# A minibinder for a bacterial SOUL heme-binding protein

The binder covers a largely hydrophobic surface of a bacterial SOUL heme-binding protein, where strands form a floor between a helix and a loop rich in aromatic residues.

Target sequence: MLLIVNVYLYLYMKYTIFLLLPWLLMAQTEEQTYEVLQTKSDFEIRYYPPVMMAAYVSNSNNSSGFRSLFRYISGSNQSQTKIAMTTPVHMEKQEQGSSMAFVLPKKFDPKTTPLPSDSQVKVYEAKGGYYASMRYSGYTNEAKEKNYTKLLKTSLEKEGIEIAGQPKVFVYNSPFNFVNRRNEISFPIVWKE

Starting binder: MTLKEQMKEFMSDPEEFDYYIKEMPDEEFLDLLEERFPELSQADLLVVMAYKLRKREEAEAEQ

Co-folded model of the target and the binder:
Amino acid sequence: MLLIVNVYLYLYMKYTIFLLLPWLLMAQTEEQTYEVLQTKSDFEIRYYPPVMMAAYVSNSNNSSGFRSLFRYISGSNQSQTKIAMTTPVHMEKQEQGSSMAFVLPKKFDPKTTPLPSDSQVKVYEAKGGYYASMRYSGYTNEAKEKNYTKLLKTSLEKEGIEIAGQPKVFVYNSPFNFVNRRNEISFPIVWKE
Amino acid sequence: MTLKEQMKEFMSDPEEFDYYIKEMPDEEFLDLLEERFPELSQADLLVVMAYKLRKREEAEAEQ
Repeated sequence: MLLIVNVYLYLYMKYTIFLLLPWLLMAQTEEQTYEVLQTKSDFEIRYYPPVMMAAYVSNSNNSSGFRSLFRYISGSNQSQTKIAMTTPVHMEKQEQGSSMAFVLPKKFDPKTTPLPSDSQVKVYEAKGGYYASMRYSGYTNEAKEKNYTKLLKTSLEKEGIEIAGQPKVFVYNSPFNFVNRRNEISFPIVWKE
Repeated sequence: MTLKEQMKEFMSDPEEFDYYIKEMPDEEFLDLLEERFPELSQADLLVVMAYKLRKREEAEAEQ
């Protein structure tokens, strides 16, 4: 009798642990993958492979584009699919407004990605590309973004690395996480491997 | 008050915070954040709302 009860308790615990593992793994925030090609003193040169993106581009500083992007992520799309969060969020300033892009989880491709219902949201496959990225801590703001953009641009010019486009800001952390915060300024670059 | 101090205060009542994350409607919560914390960027808001979505889904799966 005691042996049989111990076997059931063992199987119950084992089965319960096995059922919890998938939820624990799903709780982790997926990070956009990249390959580090070179590490310099204050920035990295990276290759970002192709990835599905959802973005908005606005000619104004209102929040309507952001809200459309969030609704898309939260299931307001043609498949009614809730999309898991990834990091980082990509921000790019425009002359009159902003753009923001959400990186879709790696499991999505052009055939499986939910189509948007709102014309403000664009879904596309970002082509693979080379970037130079400089990390900084704390809460990002306009002053920090300008400062680190200038620092990275100066470092790239010093190294003879050609800039291929406008910089992006990468935001990794919720404002509720105030320890070991990660932000990056990142320039697309011309790179030969 | 710094943004860090504001976030700590916002999170200081666990029951109230849990209501905001798990129960408050998403658009109402966005309105709250934009009004109360105007220095939050749209990236900050997206990360918060994705956190809220994940926590709500985890809570529903446990029921």

The binder's fourth helix lies across target Val89, Met91, Met100 and Val171 in the floor. Its third helix meets Phe66, Arg67 and Phe70 on the target helix, while its first covers Pro175, Phe176 and Phe178 in the loop. All structures and effects on binding described here come from computation, not experiment. Each round mutates the parent sequence, the best design up to that point.

## Round 1: K4I and A43L

K4I with A43L gives a predicted loss of affinity. Binder Ala43 sits against target Val89, Met91 and Val171, whereas leucine keeps only Val171. Binder residue 4 lets go of target Phe178, and the pose shifts, drawing binder Met7 off the aromatic loop. Crowding at position 43 is a plausible cause, though either mutation could contribute.

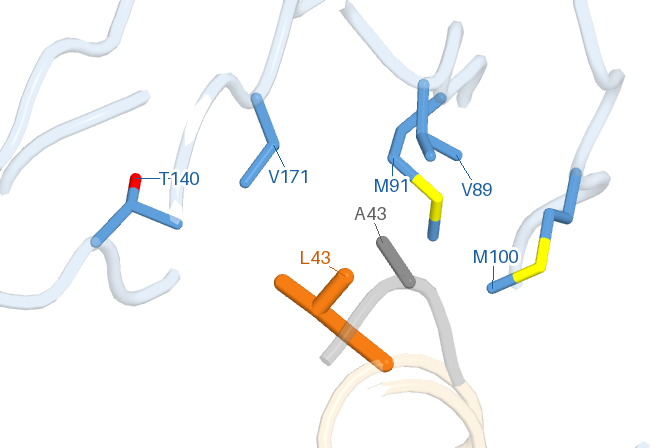
A43L, with the old side chain in gray, the new one in orange, and target residues including Val89, Met91 and Val171 in blue. Only one of the repeated predictions is pictured each time, with dashes for its possible hydrogen bonds; some don't hold up in repeat predictions, and the text doesn't count them.

## Round 2: A43W and V48W

With A43W and V48W, the design is expected to be a far weaker binder. In the parent sequence, Ala43 faces the target's floor and Val48 rests on target Pro175 and Phe176. The variant cannot be placed reliably, so its contacts are unknown, but two tryptophans may be too bulky for this face of the fourth helix.

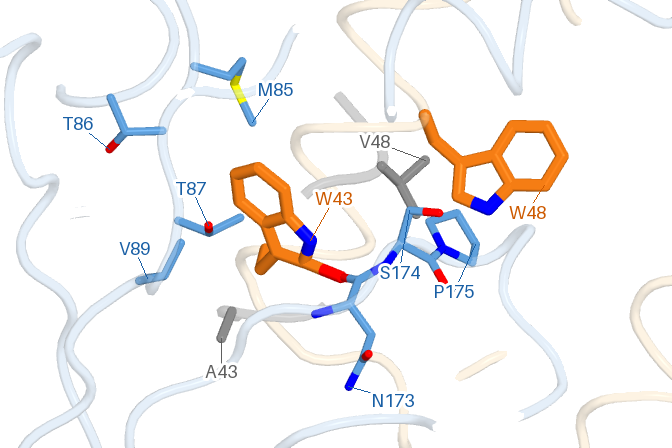
A43W and V48W, shown with target residues including Met85, Val89 and Pro175.

## Round 3: M7F and L40V

M7F and L40V together lower predicted affinity. Binder Phe7 keeps methionine's contacts with target Pro175 and Phe176 and adds Tyr139 and Phe178. In the binder's loop, however, the shorter Val40 no longer reaches target Pro175. That loss may outweigh the added contacts, or the rigid ring may fit poorly.

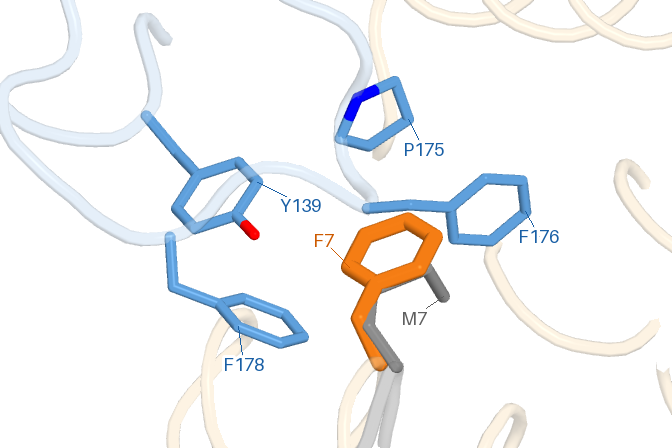
M7F beside target Tyr139, Pro175, Phe176 and Phe178.

## Round 4: E27V and L53A

The combination of E27V and L53A is predicted to be harmless, but brings no gain and is not kept. Binder residue 27 gives up salt bridges to target Arg67 and Arg71, and residue 53 loses touch with target Ser74. These contacts appear dispensable here, perhaps partly because binder Asp31 and Glu34 also pair with Arg67.

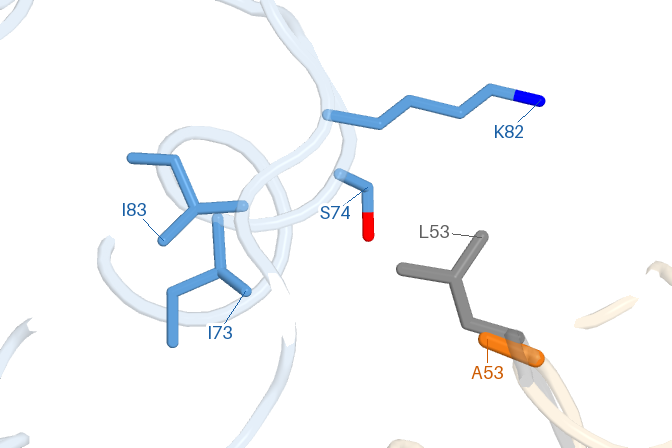
L53A near target Ile73, Ser74, Lys82 and Ile83.

## Round 5: L46R and L53M

After L46R and L53M, predicted affinity decreases sharply. Binder Leu46 nestles among target Phe66, Phe70, Val89 and Met100. Arginine stays in this pocket and hydrogen bonds to the backbone of target His90, probably poor compensation for burying a charge. Binder Met53 trades target Ser74 for Phe70 and Ile73, and binder Gln42 loses its hydrogen bond to target Tyr56.

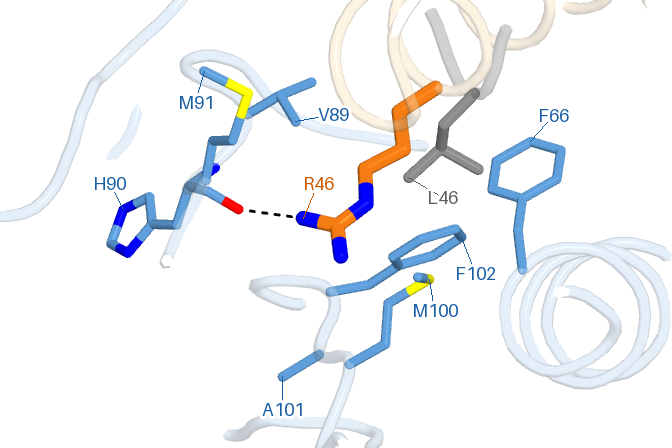
L46R among target Phe66, Val89, His90, Met100 and Phe102.

## Round 6: L46R and M49I

Pairing L46R with M49I brings a large predicted loss. Binder Arg46 now hydrogen bonds to target Ser98 while lying against Phe66, Met91 and Met100. Binder Ile49 touches target Phe70, as methionine does. Arginine is common to this round and the previous one, which suggests that the pocket disfavors charge, although L46R is never tested alone.

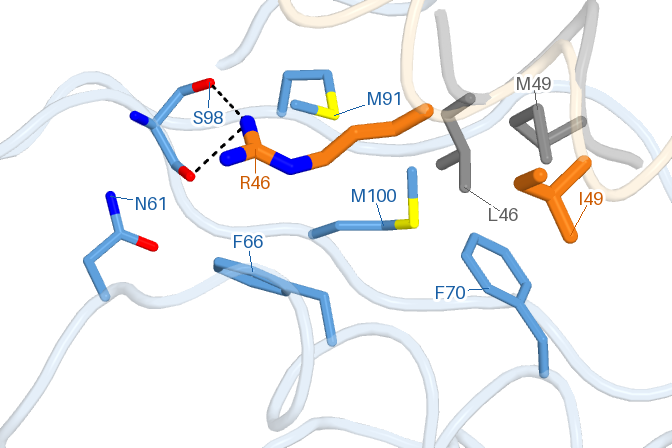
L46R and M49I, with the old binder overlaid on the new pose, near target Phe66, Phe70, Ser98 and Met100.

## Round 7: I21V and E57D

I21V and E57D leave predicted affinity about the same, so the parent sequence stands. In the binder's second helix, residue 21 loses a glancing contact with target Phe176. Binder Asp57 forms a salt bridge with target Lys82, which glutamate simply leans against. A charge pair at the rim competes with water and may be worth little.

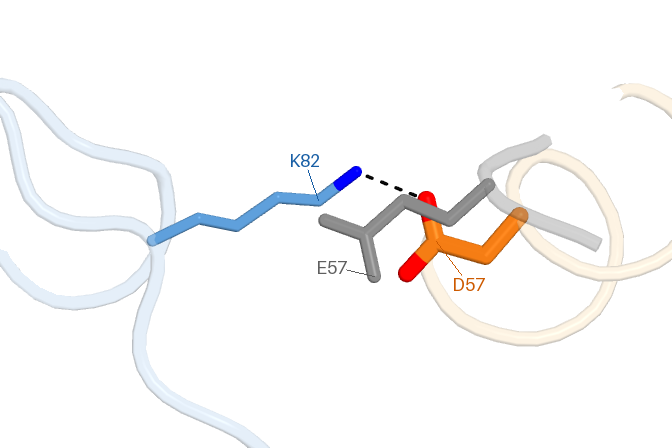
E57D next to target Lys82.

## Round 8: F10P and A61Y

F10P with A61Y is predicted to be very harmful. Binder residue 10 loses target Phe176, and Tyr61 finds no lasting partner where alanine grazes target Trp23. The pose shifts, and binder Met7, Lys8 and Met11 each lose a contact with the aromatic loop. Proline, lacking a backbone amide hydrogen, probably disrupts the first helix.

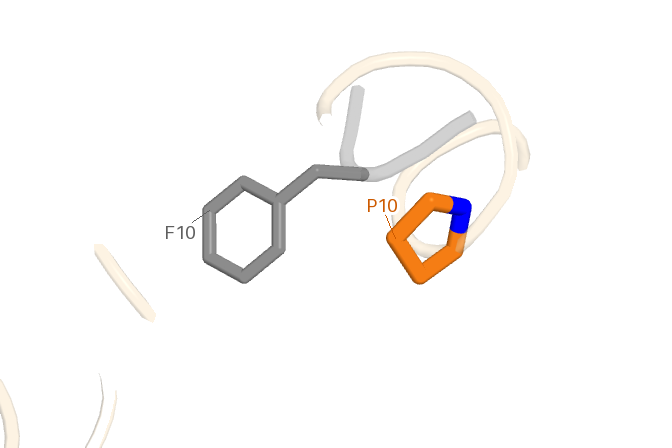
F10P, with the old binder overlaid on the new pose and no target residue near enough to draw.

## Round 9: M7I and E57W

M7I and E57W yield a predicted gain, and both enter the parent sequence. Binder Ile7 adds target Tyr139 and Phe178 to methionine's partners, Pro175 and Phe176. Binder Trp57 spreads over target Ser74, Lys82 and Ile83, where glutamate meets only Lys82. Broader nonpolar packing at either end of the interface could explain the result.

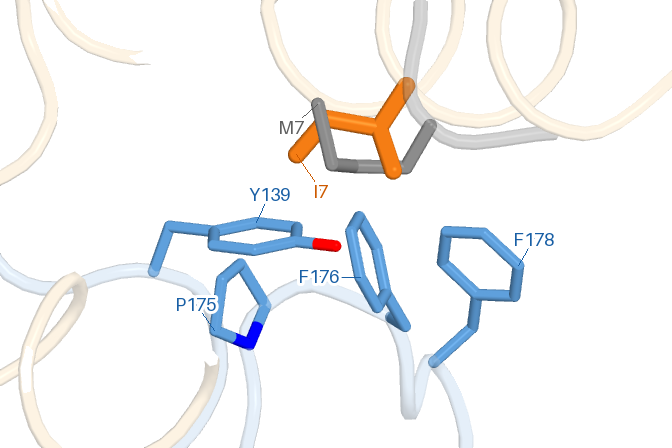
M7I with target Tyr139, Pro175, Phe176 and Phe178.

## Round 10: L53V

With L53V alone, predicted affinity is much lower. In the new parent sequence, Leu53 touches target Phe70 and Ser74, and valine retains only Phe70. Lost reach hardly explains so large an effect, since alanine is tolerated in round 4, albeit in a different background. Valine's branching next to the backbone may suit this helical position poorly.

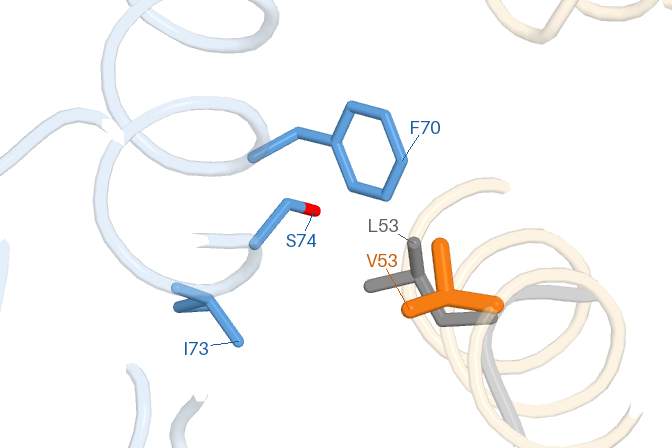
L53V facing target Phe70, Ile73 and Ser74.

## Round 11: L46V

The L46V variant is expected to be a much weaker binder. Binder Leu46 now contacts target Phe66, Ile73, Met85, Val89, Met100 and Phe102, while valine falls short of Ile73 and Val89. Taken with the arginine variants, this suggests that the pocket needs a side chain both nonpolar and long enough to fill it.

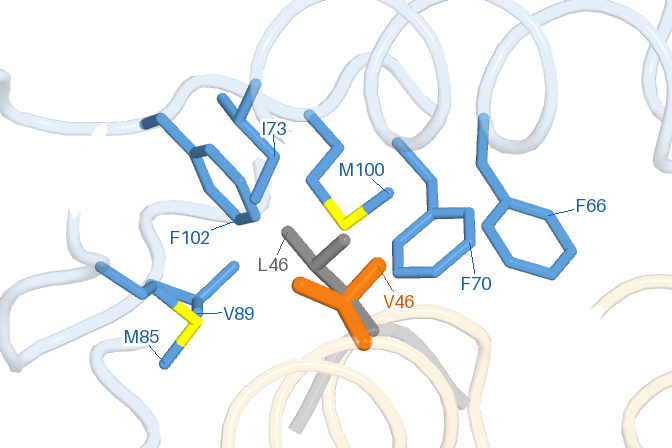
L46V amid target Phe66, Ile73, Met85, Val89, Met100 and Phe102.

## Round 12: Y20F and E34F

When Y20F and E34F are combined, predicted affinity decreases. Binder residue 20 has no stable target contact in either form. On the binder's third helix, Phe34 rests against target Ser63 in place of glutamate's salt bridge to Arg67. Losing that charge pair may be the cost, though an effect of Y20F within the binder cannot be excluded.

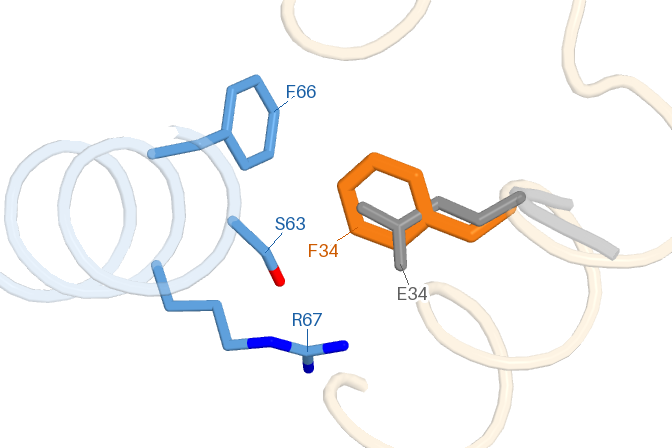
E34F near target Ser63, Phe66 and Arg67.

## Round 13: K4E and W57E

Introducing K4E and W57E is predicted to be harmful. Binder Glu4 keeps lysine's contacts with target Tyr139 and Phe178. Back as glutamate, binder residue 57 loses target Ser74 and Ile83 and only brushes Lys82. This is consistent with a useful role for tryptophan, but the charge reversal at position 4 may also matter.

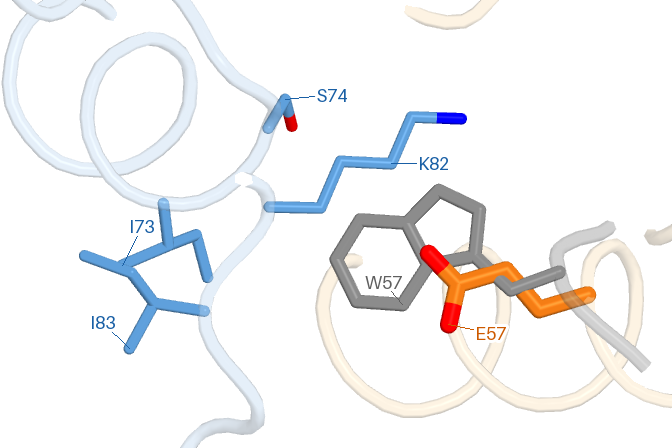
W57E beside target Ile73, Ser74, Lys82 and Ile83.

## Round 14: A43Y

A43Y by itself causes a large predicted loss. Tyrosine keeps target Met91 and Val171 but exchanges Val89 for Met100. Nearby, binder Ser41 comes away from target Met91, and binder Gln42 no longer packs against target Tyr56. With rounds 1 and 2, this implies that the floor leaves little room at position 43.

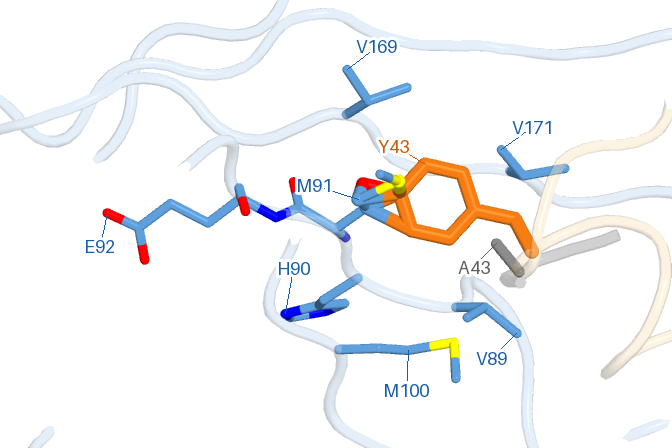
A43Y with target residues including Val89, Met91, Met100 and Val171.

## Round 15: L40Y

For L40Y, predicted affinity is lower. Tyrosine in this binder loop touches target Pro175 just as leucine does, while binder Val47 loses contact with target Asn173. These small differences do not clearly explain the result.

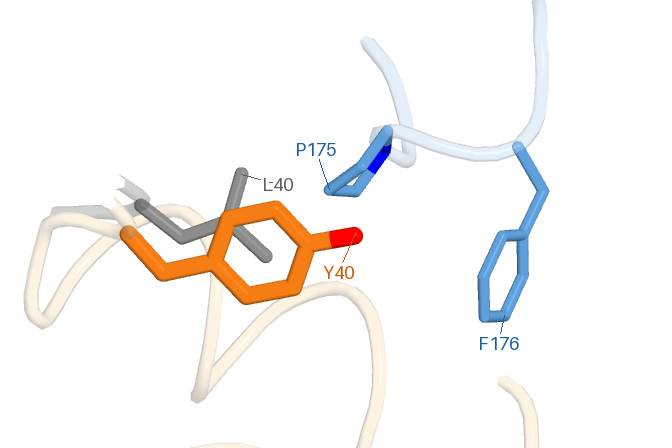
L40Y next to target Pro175 and Phe176.

## Round 16: V47L

With V47L, predicted affinity increases, and the mutation joins the parent sequence. Binder Val47 reaches only target Asn173 and Ser174. Leucine keeps both and extends to Met85, Val89 and Val171, apparently filling hydrophobic space above the floor.

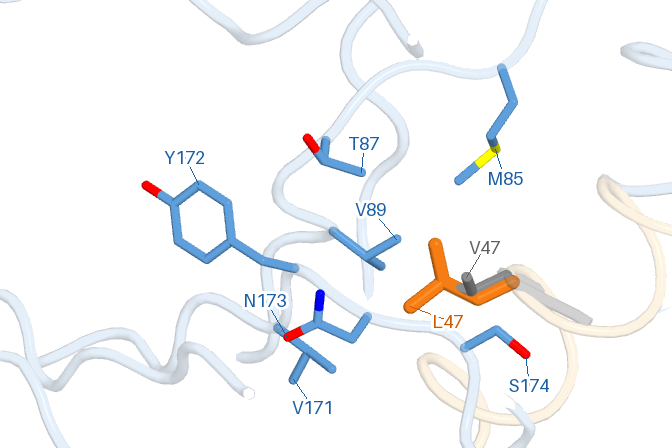
V47L among target Met85, Val89, Val171, Asn173 and Ser174.

## The best design and what the target wants

The best design carries M7I, V47L and E57W, and its predicted affinity is far higher than that of the starting binder.

Final binder: MTLKEQIKEFMSDPEEFDYYIKEMPDEEFLDLLEERFPELSQADLLLVMAYKLRKRWEAEAEQ

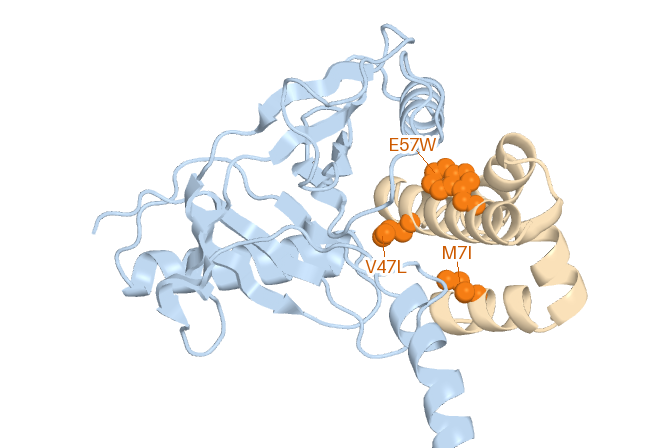
The whole final complex, with the target in pale blue, the binder in pale orange, and the side chains changed by M7I, V47L and E57W as orange spheres.

The predictions favor a binder whose fourth helix fits the target's hydrophobic surface closely. Single mutations give the clearest evidence: a small alanine at position 43, leucines at 46 and 47 to reach target Met85 and Val89, and leucine over valine at 53. In the preceding binder loop, leucine is preferred to tyrosine at 40.

Paired mutations lend more tentative support to isoleucine at binder position 7 against the aromatic loop, tryptophan at 57 over target Lys82 and Ile83, and glutamate at 34 opposite target Arg67. The salt bridges of binder Glu27 seem less important. The predictions argue against bulk at binder position 43, a charged or shortened side chain at 46, and proline within the first helix.